The surface we are looking at belongs to a 3-oxoacyl-ACP reductase from Halobacteria. The patch our nanobody covers runs from two helices across several loops and neighbouring strands, and it mixes many acidic side chains with a few basic and nonpolar ones.

Here is the target: MAESRNHVTVDGKRAVVIGGTSGIGRAIAVGFAADGADVVASSRTESAVAETAEELQSAGAETVVQPCDVTDRESLVALRDQVVEELGGVDVLVTSQSAIARDPIASVSENDWATVLDVQLSGVHRACQVFAPAMDDGSVVTVSSMGATLAMPETGAYSAAKGGTDAYTRVAAKELGPEVRVNAIRPGFILTPQTAEAYGEGTDRRREVERKTEPGRMGQPEELVGAAIYLASDAASYTTGEVLTVDGGFSNTAFEA

And here is the starting nanobody: EVQLVESGGGVVQPGRSLRLSCAASGFHFEFRSFHWVRQAPGKGLEWIGNIAFRGRTDYNPSLKSLVTISRDDSTNTLYLQMNSLRAEDTAIYYCARALTRRPGGRLIIEYFRSWGKGTLVTVSS

Predicted starting complex, target first:
Amino acid sequence: MAESRNHVTVDGKRAVVIGGTSGIGRAIAVGFAADGADVVASSRTESAVAETAEELQSAGAETVVQPCDVTDRESLVALRDQVVEELGGVDVLVTSQSAIARDPIASVSENDWATVLDVQLSGVHRACQVFAPAMDDGSVVTVSSMGATLAMPETGAYSAAKGGTDAYTRVAAKELGPEVRVNAIRPGFILTPQTAEAYGEGTDRRREVERKTEPGRMGQPEELVGAAIYLASDAASYTTGEVLTVDGGFSNTAFEA
Amino acid sequence: EVQLVESGGGVVQPGRSLRLSCAASGFHFEFRSFHWVRQAPGKGLEWIGNIAFRGRTDYNPSLKSLVTISRDDSTNTLYLQMNSLRAEDTAIYYCARALTRRPGGRLIIEYFRSWGKGTLVTVSS
């Protein structure tokens, strides 16, 4: 191995970003490509995959157009095989897929509960299990949530899945190391298509975020890219099993500003 | 522990064929690319060819008609079939595992991560 210089970069790495066609995942995918990685951003929607692939190619990245569904193991196998065949391997896996059902615990349906867990928790496991054998000196970055540690009404299944994802990250780091490091990013409240309605301008939730963050605002998806690059980079060689919170100070605020 | 162990070398008469093996362990064989390389006495290393995931091969143009590389993912074994052997094919033959940094339109730097100790083939009458 050539001498490590502890550079915080993904230049020359081959990354797969599941859930990489929208929101945080897209920002990470585009940010990795801009930093010199080859990037495959995938999701269930083929047109979104193709559109994102064009953006990645414009940034100089090699990529493939291959949709996937994390609830379907064979879909993940097909994605892994296509990436290994076209890019020669996988160095970084980001699991940024999302599903949420906003219902009180007392009334959430069995189907919605199961769907959220299958996408948000089981999907992370399937992706790790499918991709890890193809990785050398690799890095897995999972996406946690404020809901993993804070009480967010009407998000019971989502919060359970994200708490479970944090626990899974620690176990996966133990079992897949030293060949593969596994870490999580815990975003604060980030303005994305998924959050636009509940946290839009003028909503009570937007005002709470503004009061409880030091910047006084929602985060932007691009503000998570630095954390993702660090965790994916060789500079993070001693970082595994960690959850890195990027929330503008929200979770550390005892009192409103 | 990553290991690559070549075997099948020996003394062989000109014009004959020989198959070399490379047993691999310590990593997930199926998803990796491998190379065969040889070194004749007093010469530098000569690349023979490679085999990638799902069996895609590429060969040194000067040897293409004389060699075939194959893999058996169920036994984690690589093979090098050499035909119509000549005295100039006398060499130590190595298998190597490489990382291909970037396939396609940018500079590709292949790093050989692991090498076997080699197996000697002597072509002599």
């Amino acid at each position: 191995m050539a001498e490590s210089r502890n550079h915080v970069t993904v230049d020359g790495k081959r990354a797969v970003v599941i859930g990489g066609t929208s929101g945080i995942g897209r920002a990470i995918a585009v940010g990795f490509a801009a930093d010199g990685a080859d990037v495959v951003a995938s999701s269930r929607t083929e047109s979104a995959v193709a559109e994102t692939a064009e953006e990645l190619q414009s940034a100089g990245a090699e990529t493939v157009v291959q949709p996937c569904d994390v609830t379907d193991r064979e879909s993940l196998v097909a994605l892994r095989d296509q990436v290994v065949e076209e890019l020669g391997g996988v160095d970084v896996l980001v699991t940024s897929q999302s599903a949420i059902a906003r219902d009180p615990i007392a009334s959430v349906s069995e189907n919605d509960w199961a769907t959220v867990l299958d996408v948000q928790l089981s999907g992370v496991h399937r992706a790790c299990q499918v991709f890890a054998p193809a990785m050398d000196d690799g890095s897995v970055v999972t996406v946690s949530s404020m809901g993993a540690t804070l009480a967010m009404p009407e998000t019971g299944a989502y919060s359970a899945a994200k708490g479970g994802t944090d626990a899974y990250t620690r176990v996966a780091a133990k079992e897949l190391g030293p060949e593969v490091r596994v870490n999580a990013i815990r975003p604060g409240f980030i303005l994305t298509p998924q959050t636009a309605e509940a946290y839009g301008e003028g909503t009570d939730r937007r005002r709470e975020v503004e009061r409880k963050t030091e910047p006084g605002r929602m985060g932007q998806p691009e503000e998570l890219v630095g954390a993702a690059i660090y965790l994916a980079s060789d500079a993070a060689s001693y970082t595994t099993g960690e959850v890195l919170t990027v929330d503008g100070g929200f979770s550390n605020t005892a009192f409103e500003a | 522990e990553v290991q690559l162990v070549e075997s099948g070398g020996g003394v062989v008469q000109p014009g004959r064929s020989l198959r070399l093996s490379c047993a691999a362990s310590g990593f997930h064989f199926e998803f990796r690319s491998f190379h065969w390389v040889r070194q004749a006495p007093g010469k530098g290393l000569e690349w023979i060819g490679n085999i990638a995931f799902r069996g895609r091969t590429d060969y040194n143009p000067s040897l293409k008609s004389l060699v075939t590389i194959s893999r058996d993912d169920s036994t984690n074994t690589l093979y090098l079939q050499m035909n119509s052997l000549r005295a100039e094919d006398t060499a130590i033959y190595y298998c190597a595992r490489a990382l291909t940094r970037r396939p396609g339109g940018r500079l590709i730097i292949e790093y050989f991560r692991s090498w076997g100790k080699g197996t000697l083939v002597t072509v002599s009458s």

Every structure you will meet, and every judgment that binding rises, falls or holds steady, is computed rather than measured. Numbering is sequential along each chain and follows no antibody scheme.

In the starting model, the binder's CDR1 sets His28 and Phe31 against target Pro133, while Arg32 hydrogen-bonds to the nearby target backbone and pairs with Asp136. In CDR2, Phe53 and Arg54 lie on the target helix carrying Asp81, Val84 and Glu85. In CDR3, the backbone of Thr100 meets target Arg14, and Arg113 pairs with target Asp137. We compare each mutant with the current lead, meaning the best design so far.

We begin in CDR3. With Pro103→His, the predicted hold of the binder on the target tightens greatly. The proline has no stable partner, whereas the histidine hydrogen-bonds to target Asp38 and rests against Glu62. The pose shifts too: binder Arg101 settles against target Arg14, and binder Arg102 lies against target Leu87, their backbones hydrogen-bonded. The gain may come both from offering an acid a hydrogen-bond donor and from freeing the loop of proline's rigid ring. This mutant becomes the lead.

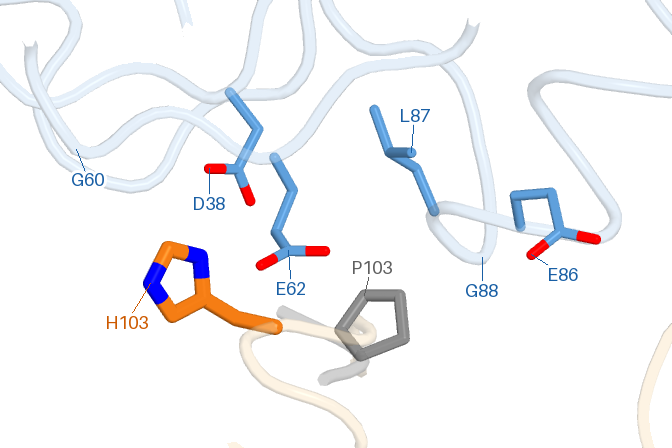
Pro103→His, with the old side chain in gray, the new one in orange, and target residues including Asp38, Glu62 and Leu87 in blue. In every panel, a dashed line is a polar contact in that particular model; only those that persist from model to model count as bonds in the text.

For Leu99→Arg, also in CDR3, the computed affinity is a large improvement over the current lead. The leucine only grazes target Arg14. The arginine forms a salt bridge with target Asp91 and a hydrogen bond to the backbone of Gly12. It also brings its charge close to that of Arg14, but the acidic surroundings apparently more than repay the repulsion. We carry Arg99 forward alongside His103.

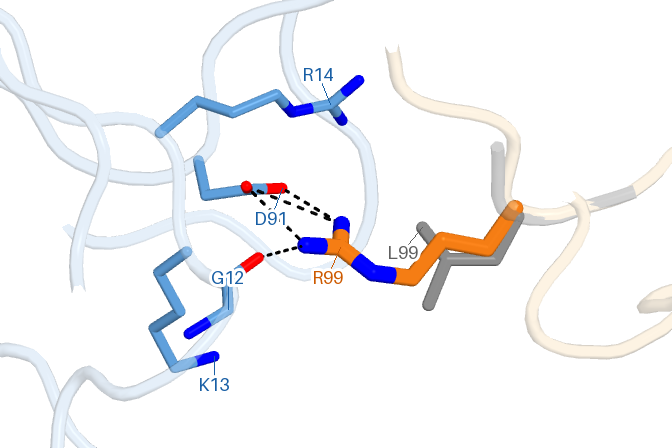
Leu99→Arg beside target Gly12, Lys13, Arg14 and Asp91.

Now to CDR2. Versus the current lead, the Phe53→Asn mutant is predicted to be a far weaker binder. The phenylalanine ring lies across Asp81, Val84 and Glu85 on the target helix. With asparagine, the model cannot place the nanobody reliably, so we have no new contacts to inspect. A small polar amide is presumably a poor substitute for a broad ring covering the valine and the carbon stems of the acids. Phe53 stays.

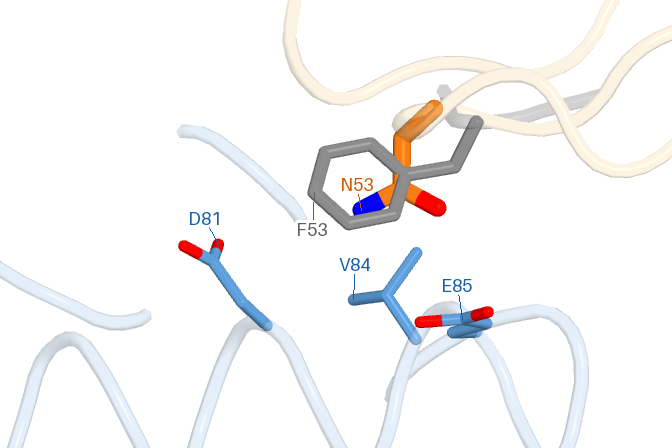
Phe53→Asn with target Asp81, Val84 and Glu85.

With Arg99→Lys, the modelled hold on the target is essentially unchanged. The lysine gives up arginine's links to target Asp91 and Gly12, and merely brushes Asp137. Its neighbours rearrange: binder Arg101 leaves target Arg14 and Asp38 for Gly12, binder Arg102 moves its backbone hydrogen bond from Leu87 to Gly12, and binder Thr100 gains a hydrogen bond to Arg14. So positive charge here may matter more than one particular salt bridge, or the new contacts may compensate. The lead keeps arginine.

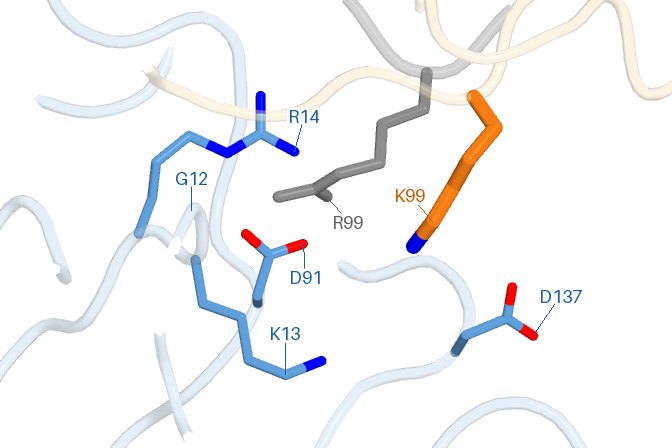
Arg99→Lys among target Gly12, Arg14, Asp91 and Asp137.

For Arg113→Lys, at the far end of CDR3, predicted affinity declines from the current lead. Both side chains form a salt bridge with target Asp137, but only arginine also lies against Asp136. Its wide, flat guanidinium group seems to serve these adjacent acids better than lysine's compact tip. We keep Arg113.

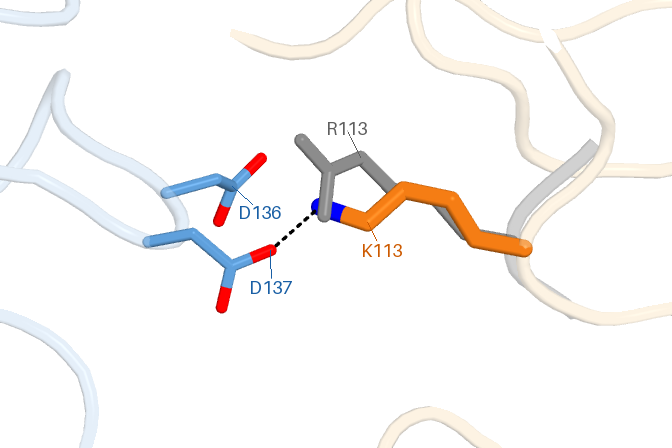
Arg113→Lys next to target Asp136 and Asp137.

Versus the current lead, the Gly55→Ser mutant is expected to bind about equally well. Neither residue at this CDR2 position makes lasting contact with the target, so the added hydroxyl appears to have little to gain or disturb. The mutation is not carried forward.

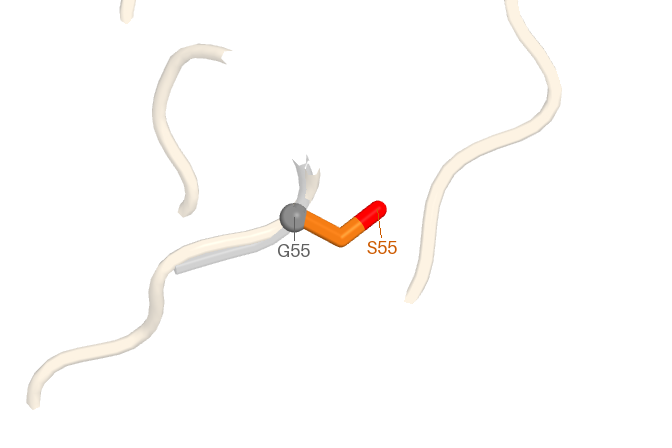
Gly55→Ser, with no target residue near enough to be drawn.

With His103→Asn, the computed hold loosens. In the lead, the histidine hydrogen-bonds to target Asp38; the asparagine loses that bond and simply rests on Glu62. An amide can donate hydrogen bonds too, but this shorter one probably cannot present its donor to the aspartate. His103 remains.

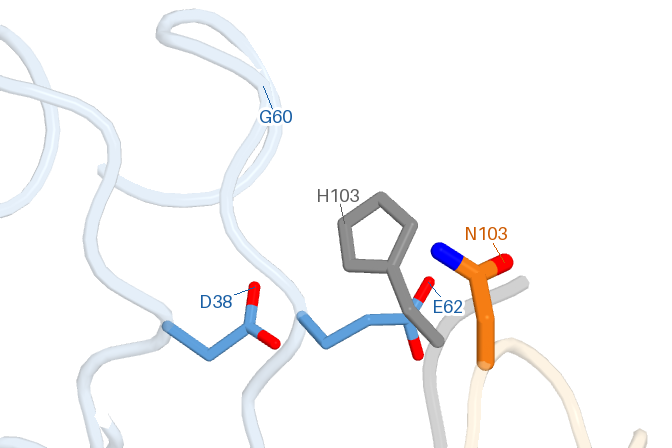
His103→Asn with target Asp38, Gly60 and Glu62.

One residue back, Arg102→Glu gives a steep decline in predicted affinity. The backbone hydrogen bond with target Leu87 survives, but the packing against that leucine goes. The mutation also reverses a charge near target Glu85 and Glu86, so repulsion plausibly adds to the cost of the lost contact. The lead stands.

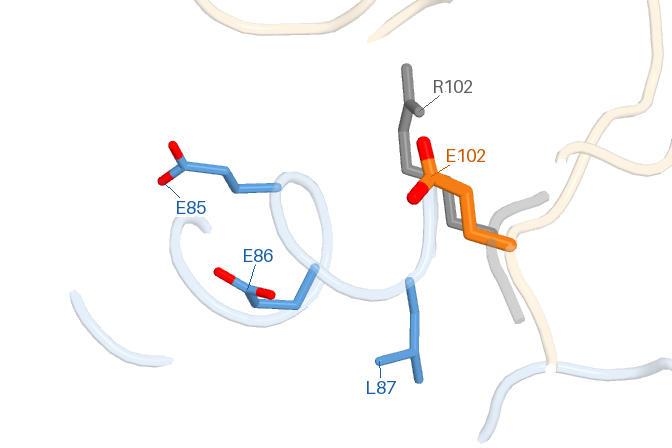
Arg102→Glu beside target Glu85, Glu86 and Leu87.

Versus the current lead, the Arg54→Tyr mutant is modelled as a much weaker binder. This CDR2 arginine lies along target Asp81 and forms salt bridges with both Asp81 and Glu85. With tyrosine, no trustworthy arrangement of the complex emerges. The likely lesson is that these acids, one helical turn apart, call for a positive partner that a neutral ring cannot supply. We keep Arg54.

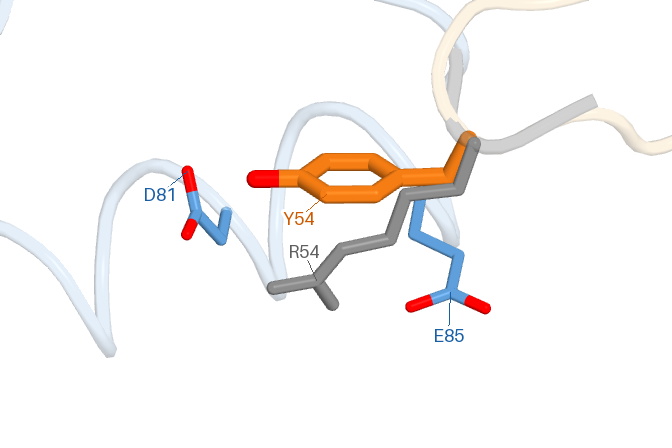
Arg54→Tyr, laid onto the earlier design's pose, with target Asp81 and Glu85.

With Arg97→His, at the base of CDR3, the predicted hold stays about the same. A salt bridge with target Asp136 becomes a hydrogen bond to the same residue. Meanwhile binder Arg113 picks up a salt bridge with Asp136, and binder Phe31 gains contact with target Val84. The aspartate is still well attended, which may explain the tolerance. The lead retains Arg97.

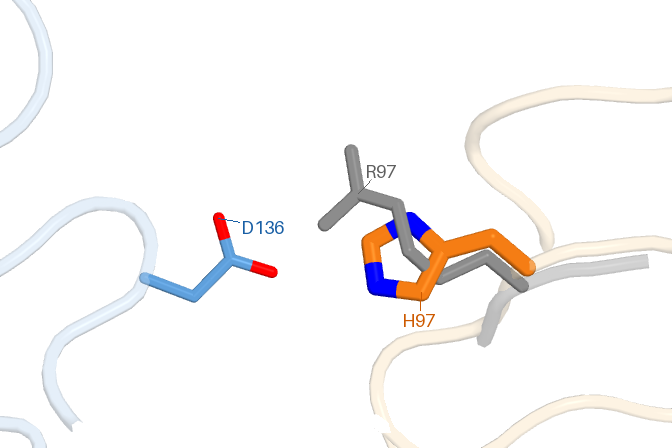
Arg97→His next to target Asp136.

Next, His28→Thr and Arg97→Ser come together, and computed affinity falls below that of the current lead. Threonine sits against target Pro133, as histidine does. Serine loses the salt bridge with target Asp136 and finds no other partner, although binder Arg113 again pairs with that acid. The contacts make position 97 a natural suspect, but neither mutation is tested alone, so we cannot divide the cost. Neither is kept.

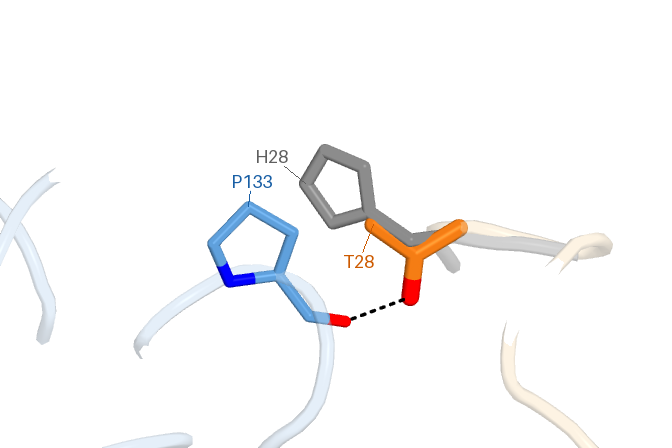
His28→Thr beside target Pro133.

Versus the current lead, the Thr100→Asp mutant is predicted to be an equally good binder. Position 100 hydrogen-bonds to target Arg14 through its backbone, which aspartate does as well, and binder Arg101 gains a contact with target Gly12. A backbone interaction can be fairly indifferent to its side chain, and that is probably why even an acid passes here. We stay with Thr100.

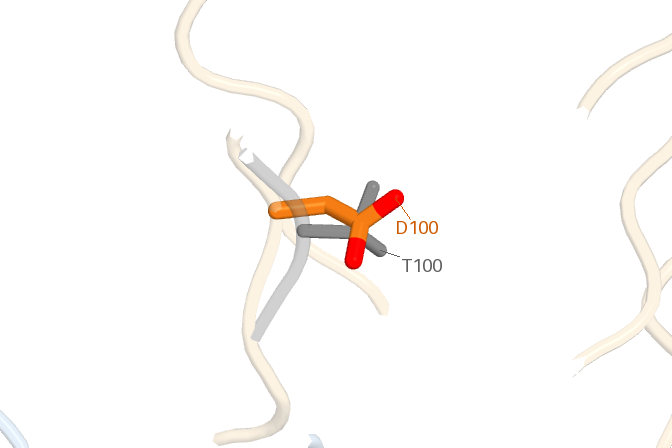
Thr100→Asp, shown without any target residue.

With Arg102→Tyr and His103→Arg together, the modelled hold tightens. Tyrosine preserves the backbone hydrogen bond and packing with target Leu87, and extends onto Gly88. At 103, histidine's hydrogen bond to target Asp38 gives way to a salt bridge, and the arginine also lies against Asp38 and Glu62 and hydrogen-bonds to the backbone of Gly60. Binder Arg101 gains contact with target Gly12. A flat ring suits the open surface at a glycine, and a long cation suits an acidic patch, so either mutation could contribute. Both go into the new lead.

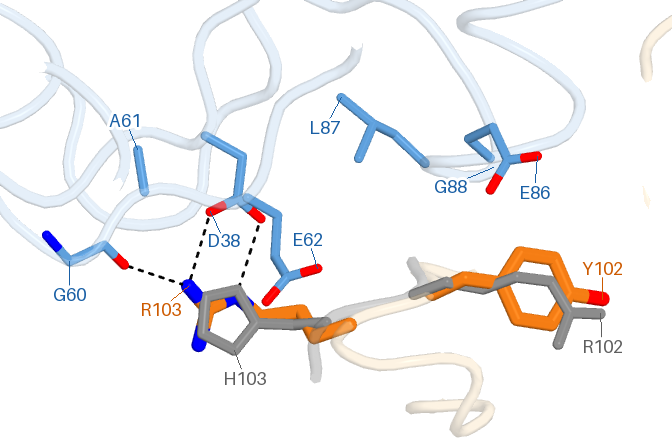
Arg102→Tyr and His103→Arg with target Asp38, Gly60, Glu62, Leu87 and Gly88.

For Arg54→Ile combined with Arg103→Gln, expected affinity drops far below the current lead. In the lead, Arg54 pairs with target Asp81 and Glu85, and Arg103 with Asp38. The mutant has no dependable pose, so we cannot say what the replacements touch. Removing positive charge from two separate acidic patches is a plausible cause, though the share of each is unknown. Both arginines stay.

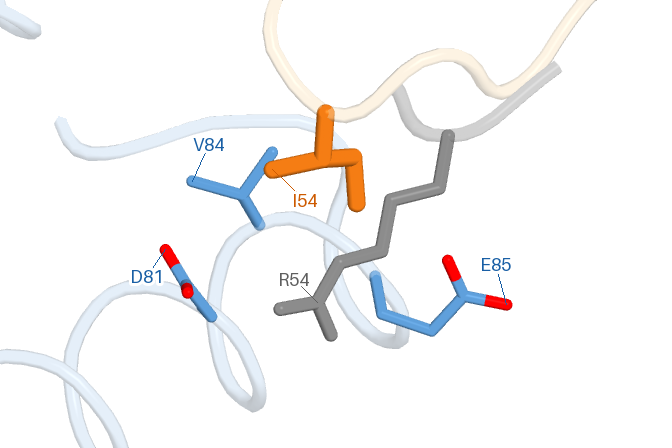
Arg54→Ile with target Asp81, Val84 and Glu85.

Versus the current lead, the Gly104→Arg mutant is computed to bind about as well. The backbone hydrogen bond to target Glu62 persists, and the new side chain adds a salt bridge to the same glutamate. The contacts do not explain why that brings no benefit, though exposed salt bridges often earn little in water. The lead keeps glycine.

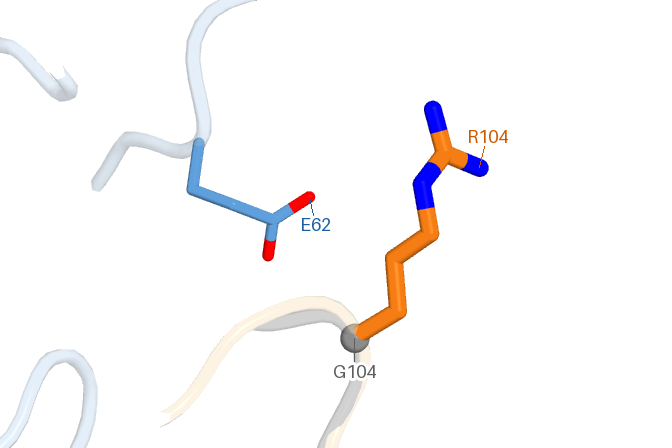
Gly104→Arg beside target Glu62.

With Arg99→Asp and Gly104→Asn, the predicted hold loosens greatly. Asparagine maintains the backbone hydrogen bond to target Glu62. Aspartate loses the arginine's bonds to target Gly12 and Asp91, and puts a negative charge near Asp136. That repulsion is a reasonable explanation, given that arginine and lysine both serve at 99, but we cannot exclude a cost from replacing the flexible glycine. Both mutations are set aside.

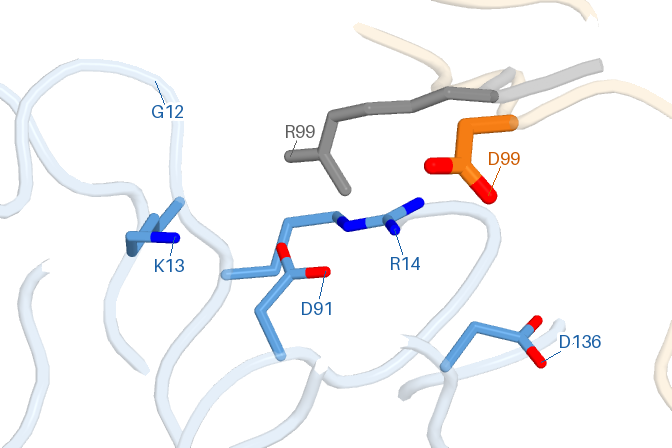
Arg99→Asp among target Gly12, Arg14, Asp91 and Asp136.

For Arg99→Glu with Tyr102→Arg, modelled affinity shows a large decline from the current lead. Glutamate forms a salt bridge with target Arg14, but it forfeits the bonds to Gly12 and Asp91 and now faces like charges on Asp91 and Asp136. Arginine at 102 keeps the interactions with target Leu87 and loses the one with Gly88. The two effects are not separated, but the result fits the idea that the acids around position 99 outweigh the nearby target arginine. The lead is unchanged.

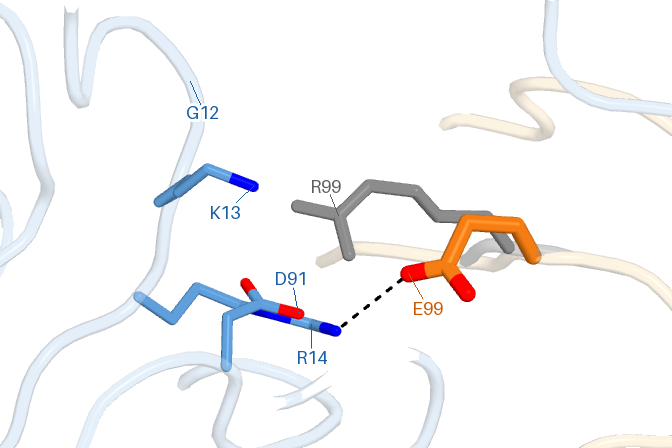
Arg99→Glu with target Gly12, Lys13, Arg14 and Asp91.

So the top-ranked design in this series carries Leu99→Arg, Arg102→Tyr and Pro103→Arg, all in CDR3, and it is predicted to bind far better than the start.

Here is its sequence: EVQLVESGGGVVQPGRSLRLSCAASGFHFEFRSFHWVRQAPGKGLEWIGNIAFRGRTDYNPSLKSLVTISRDDSTNTLYLQMNSLRAEDTAIYYCARARTRYRGGRLIIEYFRSWGKGTLVTVSS

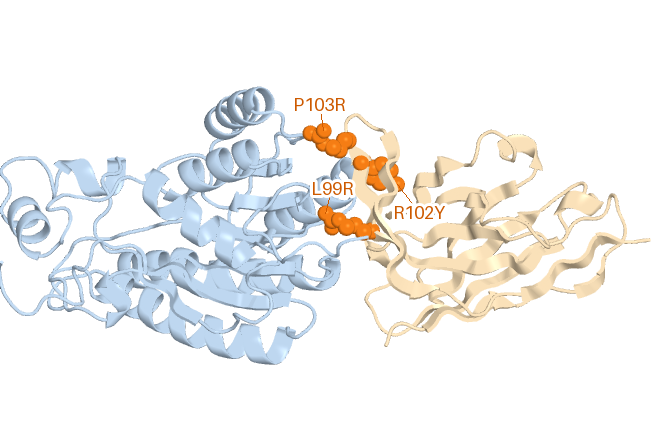
The whole final complex, with the target in pale blue, the binder in pale orange, and the side chains that differ from the start as orange spheres.

What, then, does this target want from a binder? The predictions favor positive side chains placed against its acids: binder Arg54 at target Asp81 and Glu85, arginine or lysine at 99, Arg103 at Asp38, and arginine over lysine at 113, beside Asp136 and Asp137. At 97, arginine or histidine can serve Asp136. They also favor a ring at 53, covering target Val84, and Tyr102 over Leu87 and Gly88, at least in company with Arg103.

In the confidently modelled final interface, binder Phe31 and Arg32 hold the region around target Pro133, and binder Arg101 reaches Gly12, Arg14 and Asp38, although no mutant tests those three positions. Positions 55, 100 and 104, which touch the target through backbone or not at all in this design, accept the single mutations tried without a predicted gain.

As for what to avoid, the predictions argue against proline or asparagine at 103, against giving up Phe53 or Arg54, and against an acid at 102 and probably at 99. They favor a CDR3 whose backbone can hydrogen-bond along the target while its long, basic side chains reach the carboxylates.